# Replacements in an antibody Fv against an Smr domain-containing protein

The target is an Smr domain-containing protein from a Spirochaetota bacterium, possibly just one domain of it. The site is an acidic helical surface flanked by hydrophobic residues and basic loops.

Target sequence: MIKGNTDNSDEYIIIELSDTIDLHCFHPKDIKGILDEFLDNALTKRYKKVEIIHGKGKSVNKSIVHNYLKQDPRIINFFDKPGNWGTTVVILKNGE

Starting Fv: VH: EVQLVESGGGLVQPGGSLRLSCAASGFVFIFARIHWVRQAPGKGLEWVGWINPNEGETDYADSVKGRFTISADTSKNTAYLQMNSLRAEDTAVYYCARLTMRSGYWGQGTLVTVSS VL: DIQMTQSPSSLSASVGDRVTITCRASQDVDFELAWYQQKPGKAPKLLIYSADRLQSGVPSRFSGSGSGTDFTLTISSLQPEDFATYYCQQARSPLRTFGQGTKVEIK

In silico complex, binder last:
């Protein structure tokens, strides 16, 4: 699980590189860039599925994430995690 | 706006050392793999190495392994390229860059000249 | 390492010409191929990502095609500002290797 810095300091909450990223604390302007790096790393590691935590409902971050995923050729499909609308499950194009 | 600014280039003798800096802004530094790419005068682009500032993971081109070290200071949003045992063939403009599958942001470059 | 070989290494063309540059990867890179333009004294500028996706702000006369190991950059009607050196770059591996470059010059 990866968490980010939510202010302008070098203060960091625990960052754990994996198949899940938590974006709910990040400024909307940073989301696209973070997803570029996260998905790059996930595809490099040959993950077939990742999860993106963005918050429930029609949050600004959820909107940005879903619009990003719709336009990304690396994505086969994405959907709300059952029972957890604050998380999007993403199925990656992982070769074969 | 994504910005990357290299500094620290200059003239150095063969066998010498030099440290380059890459000051980053406009993105969340700890998530970004930072690449160093160089270009010898009149030649093409040559990838040098990368760092993942989050974990400090690095990798290098064979031509520089054992001589160059990439590091990062997350408190300053800055990556470094420490170049040791410099050779004439290391003469180049050195760029730092963010190179994802969907984006490519580059600094302006800093010139390193290795000459007697 | 994934080796990238561009062809031709240089070409001469006139304004209005259709220009085609090819890039071959030593291993399958799927669609993960970028094209850059570089003018003297300047950093490279991204033109095409993911083999065929045009970067924002890049004129539509630029296009990319291919997948796997063989890729093509096309400039449909060369303009004066397009005289530059072009590089392909694979993005499949974190080791971002580049082609040798193709210099496009005025005929």
């Amino acid at each position: 699980m990866i968490k980010g810095n939510t202010d302008n300091s070098d203060e960091y909450i625990i960052i754990e590189l994996s198949d899940t990223i938590d974006l709910h604390c990040f400024h909307p302007k940073d989301i696209k860039g973070i997803l570029d790096e996260f998905l790059d790393n996930a595809l490099t590691k040959r993950y077939k599925k990742v999860e993106i935590i963005h918050g429930k409902g029609k949050s600004v971050n959820k909107s940005i994430v879903h619009n990003y995923l719709k336009q990304d050729p690396r994505i086969i499909n994405f959907f709300d995690k059952p029972g957890n609308w604050g998380t999007t499950v993403v199925i990656l194009k992982n070769g074969e | 706006e994504v910005q990357l600014v290299e500094s620290g280039g200059g003239l150095v003798q063969p066998g010498g050392s030099l440290r380059l800096s890459c000051a980053a802004s406009g993105f969340v530094f700890i998530f970004a793999r930072i690449h160093w790419v160089r270009q010898a005068p009149g030649k093409g682009l040559e990838w040098v190495g990368w760092i993942n500032p989050n974990e400090g993971e690095t990798d290098y081109a064979d031509s520089v392994k054992g001589r160059f070290t990439i590091s990062a200071d997350t408190s300053k949003n800055t990556a470094y390229l420490q170049m040791n045992s410099l050779r004439a063939e290391d003469t180049a403009v050195y760029y730092c860059a963010r190179l994802t599958m969907r984006s490519g942001y580059w600094g302006q470059g800093t010139l390193v000249t290795v000459s007697s | 390492d994934i080796q990238m070989t561009q062809s031709p290494s240089s070409l001469s063309a006139s304004v209005g010409d259709r220009v085609t540059i090819t890039c071959r990867a030593s291993q399958d890179v799927d669609f993960e191929l970028a094209w850059y333009q570089q003018k003297p004294g300047k950093a490279p500028k991204l033109l095409i990502y993911s083999a065929d996706r045009l970067q924002s702000g890049v004129p539509s006369r630029f296009s990319g095609s291919g997948s796997g190991t063989d890729f093509t950059l096309t400039i449909s009607s060369l303009q004066p500002e397009d005289f530059a050196t072009y590089y392909c770059q694979q993005a499949r591996s974190p080791l971002r290797t580049f082609g040798q470059g193709t210099k496009v010059e005025i005929k």

All structures and binding outcomes here come from computation, and none has been measured. The prefixes H: and L: mark the binder's heavy and light chains, and target residues have no prefix. Numbering runs sequentially along each chain. Each mutant is built on and compared with the working design, meaning the best one so far.

## H:A32G + L:R92K

Introducing H:A32G + L:R92K sharply lowers predicted affinity. In the working design, H:A32 rests against E37, while L:R92 sits near the like-charged R46. Glycine removes a methyl group and may loosen CDR-H1, and lysine keeps the positive charge. The mutant cannot be placed reliably on the target, so its contacts are unknown.

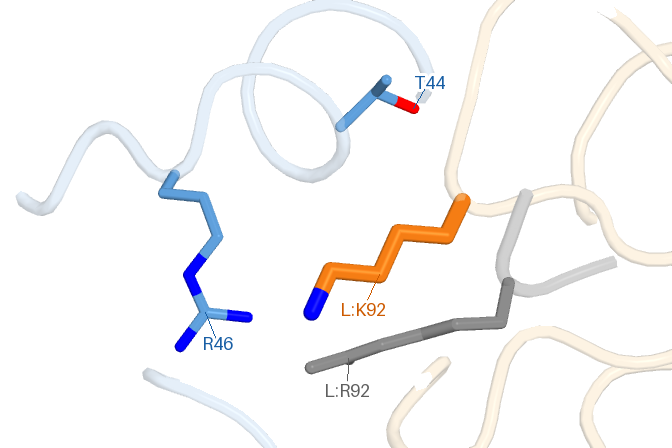
L:R92K near T44 and R46, with the old side chain gray, the new one orange and target residues blue. In every panel, a dashed line is a polar contact in that particular model; the text follows the consensus of the predictions, so the two can differ.

## H:V28E + L:R96I

If H:V28E + L:R96I is engineered in, the target is expected to find the Fv a much looser partner. H:V28 lies against D30 and I34, and L:R96 forms a salt bridge with D40. No dependable pose emerges, but glutamate plausibly repels D30, and isoleucine cannot pair with the charge of D40.

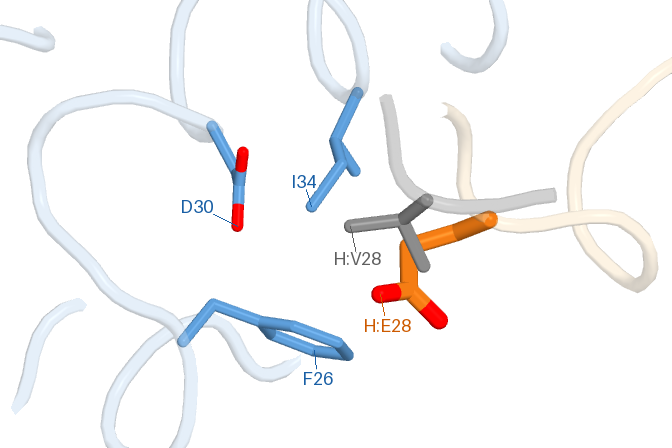
H:V28E with target residues F26, D30 and I34.

## H:F31H + L:F31K + L:R92N

Against the working design, H:F31H + L:F31K + L:R92N is predicted to be far worse. H:F31 occupies a hydrophobic patch of I2, I21, F26 and I34, which probably suits polar histidine poorly. L:F31 touches P73, R74 and K93, where lysine would add to the positive charge. Any relief from removing the L:R92 charge near R46 is hidden, and the binding geometry is uncertain.

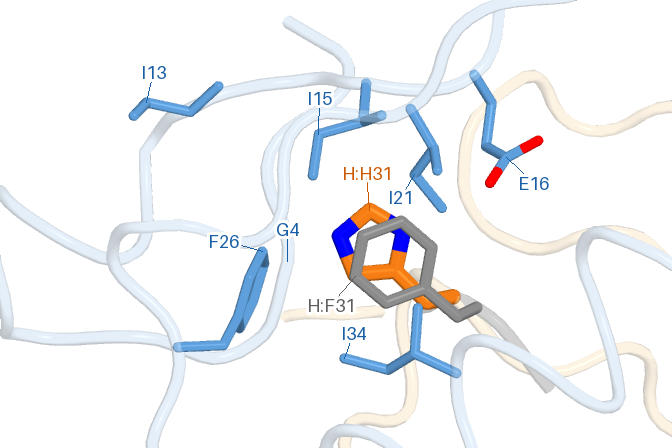
H:F31H with target residues including I15, I21, F26 and I34.

## H:R33K + L:R96P

The H:R33K + L:R96P mutant's modelled engagement with the target fades. H:R33 makes a backbone hydrogen bond to E37, whereas lysine only grazes that residue. Proline gives up the salt bridge from L:R96 to D40. A new hydrogen bond from H:N54 to the I15 backbone apparently cannot offset these losses on the acidic helix.

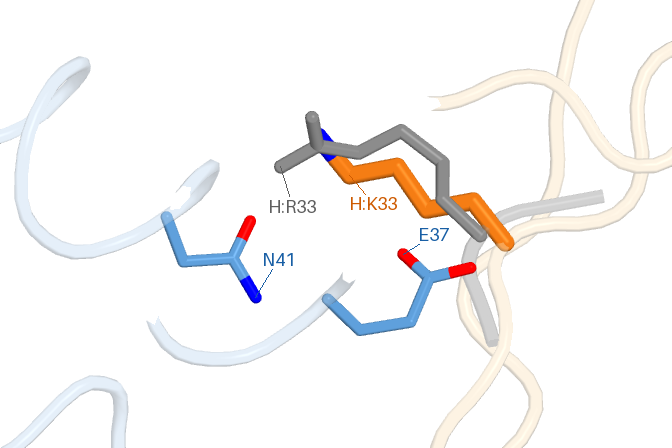
H:R33K beside target residues E37 and N41.

## H:N52E + H:L99E

Swapped into the working design, H:N52E + H:L99E impairs predicted binding. The original residues make only glancing contacts, H:N52 with L17 and H:L99 with D40. Adding two negative charges near an acidic surface may cause repulsion, though there is no trustworthy pose to confirm it.

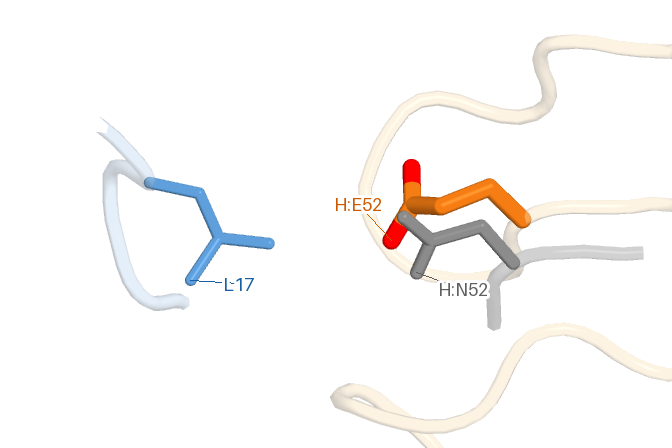
H:N52E beside target residue L17.

## H:F31Y + L:F31Y

Introducing H:F31Y + L:F31Y lowers computed affinity. Each ring gains just a hydroxyl, yet H:Y31 keeps only I34 from the hydrophobic patch. L:Y31 retains P73 and K93 and hydrogen-bonds to the P73 backbone, but loses R74. A poor fit for the hydroxyl in the patch is a reasonable guess, although the two effects cannot be separated.

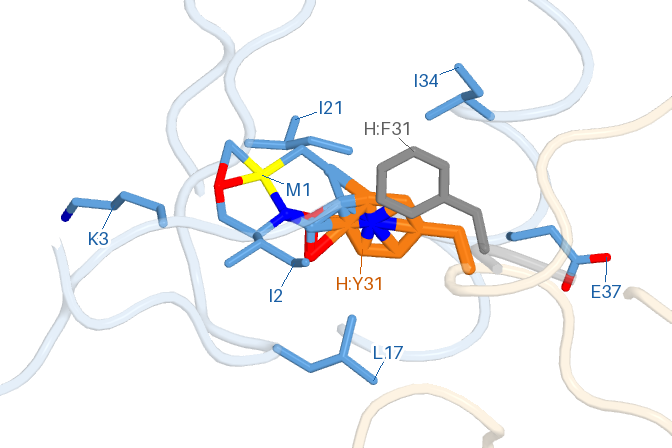
H:F31Y with target residues including I2, I21 and I34.

## H:V28S + H:T100Q

With H:V28S + H:T100Q built in, the Fv is predicted to be a much looser partner. Serine offers less nonpolar surface than the valine that meets D30 and I34. Glutamine may be too long for the spot where H:T100 fits against D36 and E37. Both ideas are inferences, since the mutant has no convincing placement.

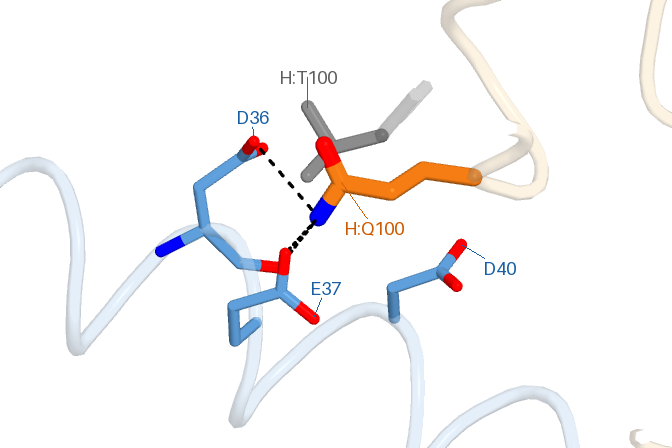
H:T100Q with target residues D36, E37 and D40.

## H:R33N + H:M101S

Compared with the working design, H:R33N + H:M101S is predicted to bind better. H:N33 keeps the backbone hydrogen bond to E37 and adds a hydrogen bond to N41. Where H:M101 lies against D40, L43 and R74, serine hydrogen-bonds to D40 and R74 and makes a backbone bond to D40 too.

These polar contacts seem to outweigh the packing lost between H:R102 and R74 and between L:R53 and P73. Both replacements are carried forward.

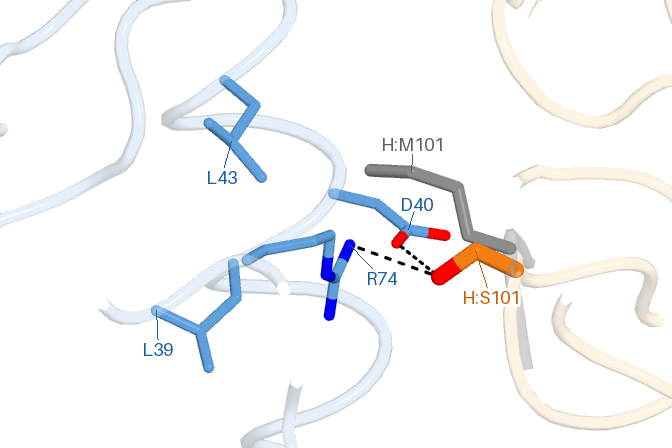
H:M101S with target residues L39, D40, L43 and R74.

## H:T100R + L:F31V + L:R96H

Predicted engagement falls steeply for H:T100R + L:F31V + L:R96H. H:R100 shifts threonine's packing from D36 and E37 to E37 and D40, and forms a salt bridge with E37. However, L:V31 loses the ring's contacts with P73 and R74, and L:H96 loses the D40 salt bridge. The new ion pair apparently cannot make up for the light chain's losses.

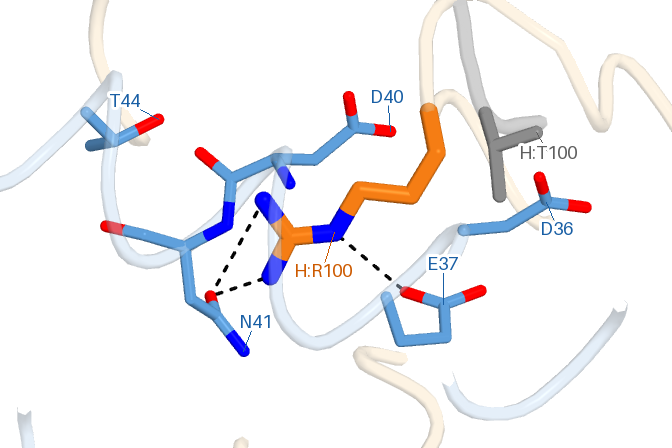
H:T100R with target residues including D36, E37 and D40.

## H:F31N + H:S101Y + H:R102I

Placed in the working design, H:F31N + H:S101Y + H:R102I severely impairs modelled binding. Asparagine takes the aromatic ring out of the hydrophobic patch, and tyrosine puts bulk where serine bonds to D40 and R74. Isoleucine cannot reproduce the salt bridge from H:R102 to D72. Any of these could matter, and the new contacts cannot be assigned with confidence.

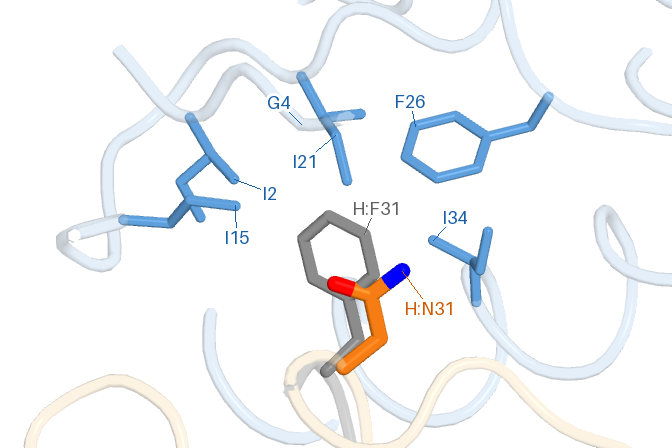
H:F31N laid onto the earlier design's pose, with target residues including I2, I21, F26 and I34.

## H:R98N + H:R102Y

Introducing H:R98N + H:R102Y greatly lowers expected affinity. H:R98 pairs with E37, while H:R102 pairs with D72 and leans on Y68. Neither neutral replacement can form a salt bridge. The pose is unresolved, but the result suggests that CDR-H3 needs positive charge at one or both positions.

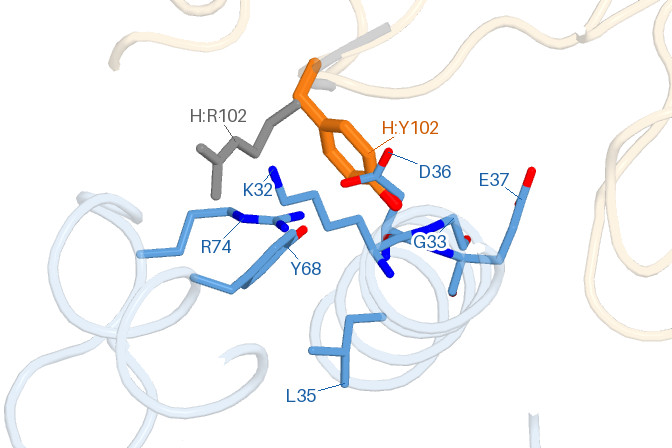
H:R102Y laid onto the earlier design's pose, with target residues including D36, Y68 and R74.

## H:T100L + L:D30R

If H:T100L + L:D30R is engineered in, the predicted result is a looser partner. Leucine touches D36 and E37 just as threonine does. L:R30 exchanges the aspartate's salt bridge with K93 for a hydrogen bond to the K93 backbone and contact with N94. The cost could come from that charge reversal, from leucine facing acids, or from H:R102 moving near the like-charged R74.

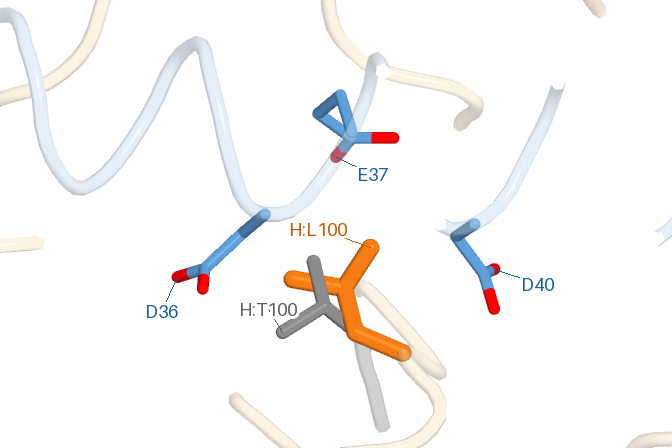
H:T100L with target residues D36, E37 and D40.

## L:D30S + L:E32L + L:P94L

Set against the working design, L:D30S + L:E32L + L:P94L gives better computed binding. L:S30 drops the K93 salt bridge and merely brushes G95, so that bridge appears dispensable here. L:E32L trades a faint contact with R74 for one with L43, and L:L94 sits on T44 as proline does.

Elsewhere, H:T100 gains a hydrogen bond to D36 and packs against D40 instead of E37, while H:V28 loses F26. The replaced residues' own contacts do not explain the gain, which may be indirect. All three are carried forward.

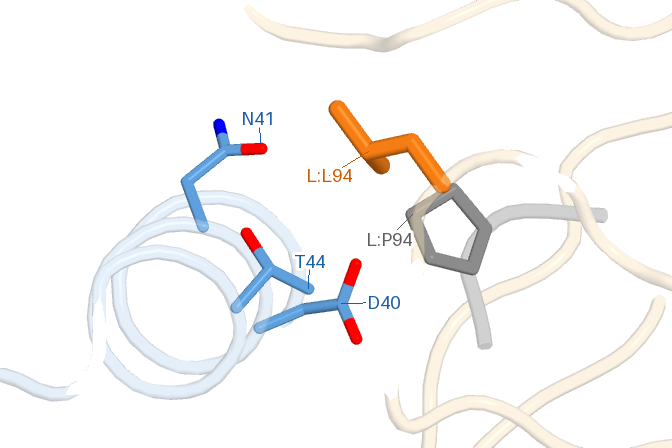
L:P94L with target residues D40, N41 and T44.

## H:N33V + L:F31M

The H:N33V + L:F31M mutant's engagement is predicted to weaken. Valine preserves the backbone bond to E37 but lacks asparagine's amide for N41. L:M31 touches P73 in place of the ring's R74 and K93. The hydrogen bond from H:S103 to D36 and the contact of L:Y49 with P73 also disappear, so the damage may extend beyond the replaced positions.

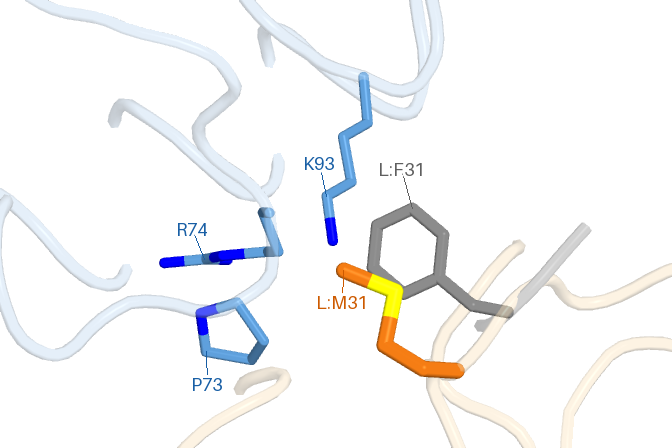
L:F31M with target residues P73, R74 and K93.

## H:T100Y + L:F31Q

Swapping in H:T100Y + L:F31Q strongly impairs predicted binding. Tyrosine hydrogen-bonds to E37, whereas threonine bonds to D36, and neighbouring H:S101 loses its bonds to D40. L:Q31 leaves R74 and K93 and scarcely reaches P73. The large ring may displace CDR-H3, though losing L:F31 could matter as much.

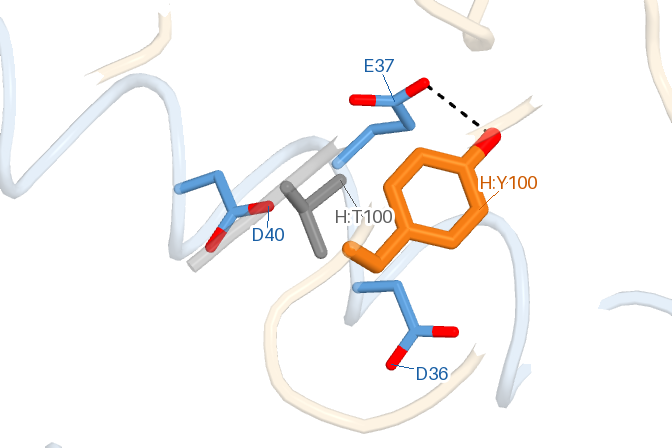
H:T100Y with target residues D36, E37 and D40.

## H:T58S + L:R53H

Introducing H:T58S + L:R53H raises predicted affinity. Neither H:T58 nor its serine replacement makes lasting contact with the target, and L:H53 rests on P73 as arginine does. The contacts therefore leave the gain unexplained, although less positive charge near the R74 loop might help. Both replacements are kept.

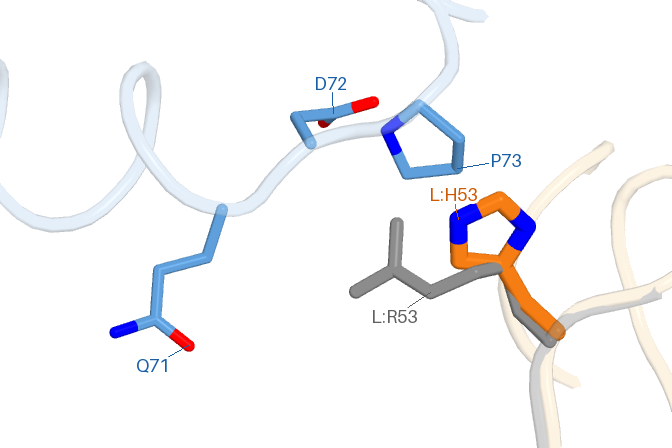
L:R53H with target residues Q71, D72 and P73.

## The resulting design

The best design overall carries H:R33N + H:T58S + H:M101S + L:D30S + L:E32L + L:R53H + L:P94L. It is predicted to bind far better than the starting Fv, and its interface is modelled with confidence.

Final Fv: VH: EVQLVESGGGLVQPGGSLRLSCAASGFVFIFANIHWVRQAPGKGLEWVGWINPNEGESDYADSVKGRFTISADTSKNTAYLQMNSLRAEDTAVYYCARLTSRSGYWGQGTLVTVSS VL: DIQMTQSPSSLSASVGDRVTITCRASQDVSFLLAWYQQKPGKAPKLLIYSADHLQSGVPSRFSGSGSGTDFTLTISSLQPEDFATYYCQQARSLLRTFGQGTKVEIK

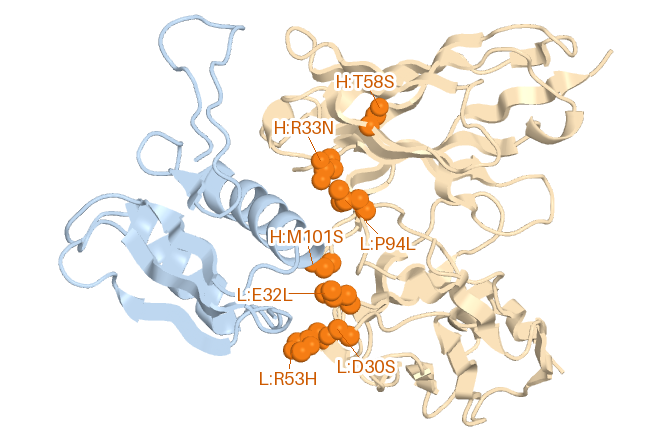
The whole final complex, with the target pale blue, the binder pale orange and side chains that differ from the start as orange spheres.

## What this target wants from a binder

The predictions favor arginines opposite the target's acids: H:R98 at E37, H:R102 at D72 and L:R96 at D40. Along the helix they favor compact hydrogen-bonding side chains, with H:N33 reaching N41, H:T100 and H:S103 reaching D36, and H:S101 linking D40 and R74.

On the flanks, they favor phenylalanine at H:31 for the hydrophobic patch and at L:31 against R74 and K93. Aliphatic side chains at H:28 and L:94 cover I34 and T44.

The predictions argue against adding acids near the acidic helix, enlarging H:T100, removing the three salt-bridging arginines or replacing either phenylalanine, even with tyrosine. Every mutant combines several replacements, so these preferences for individual positions remain inferences.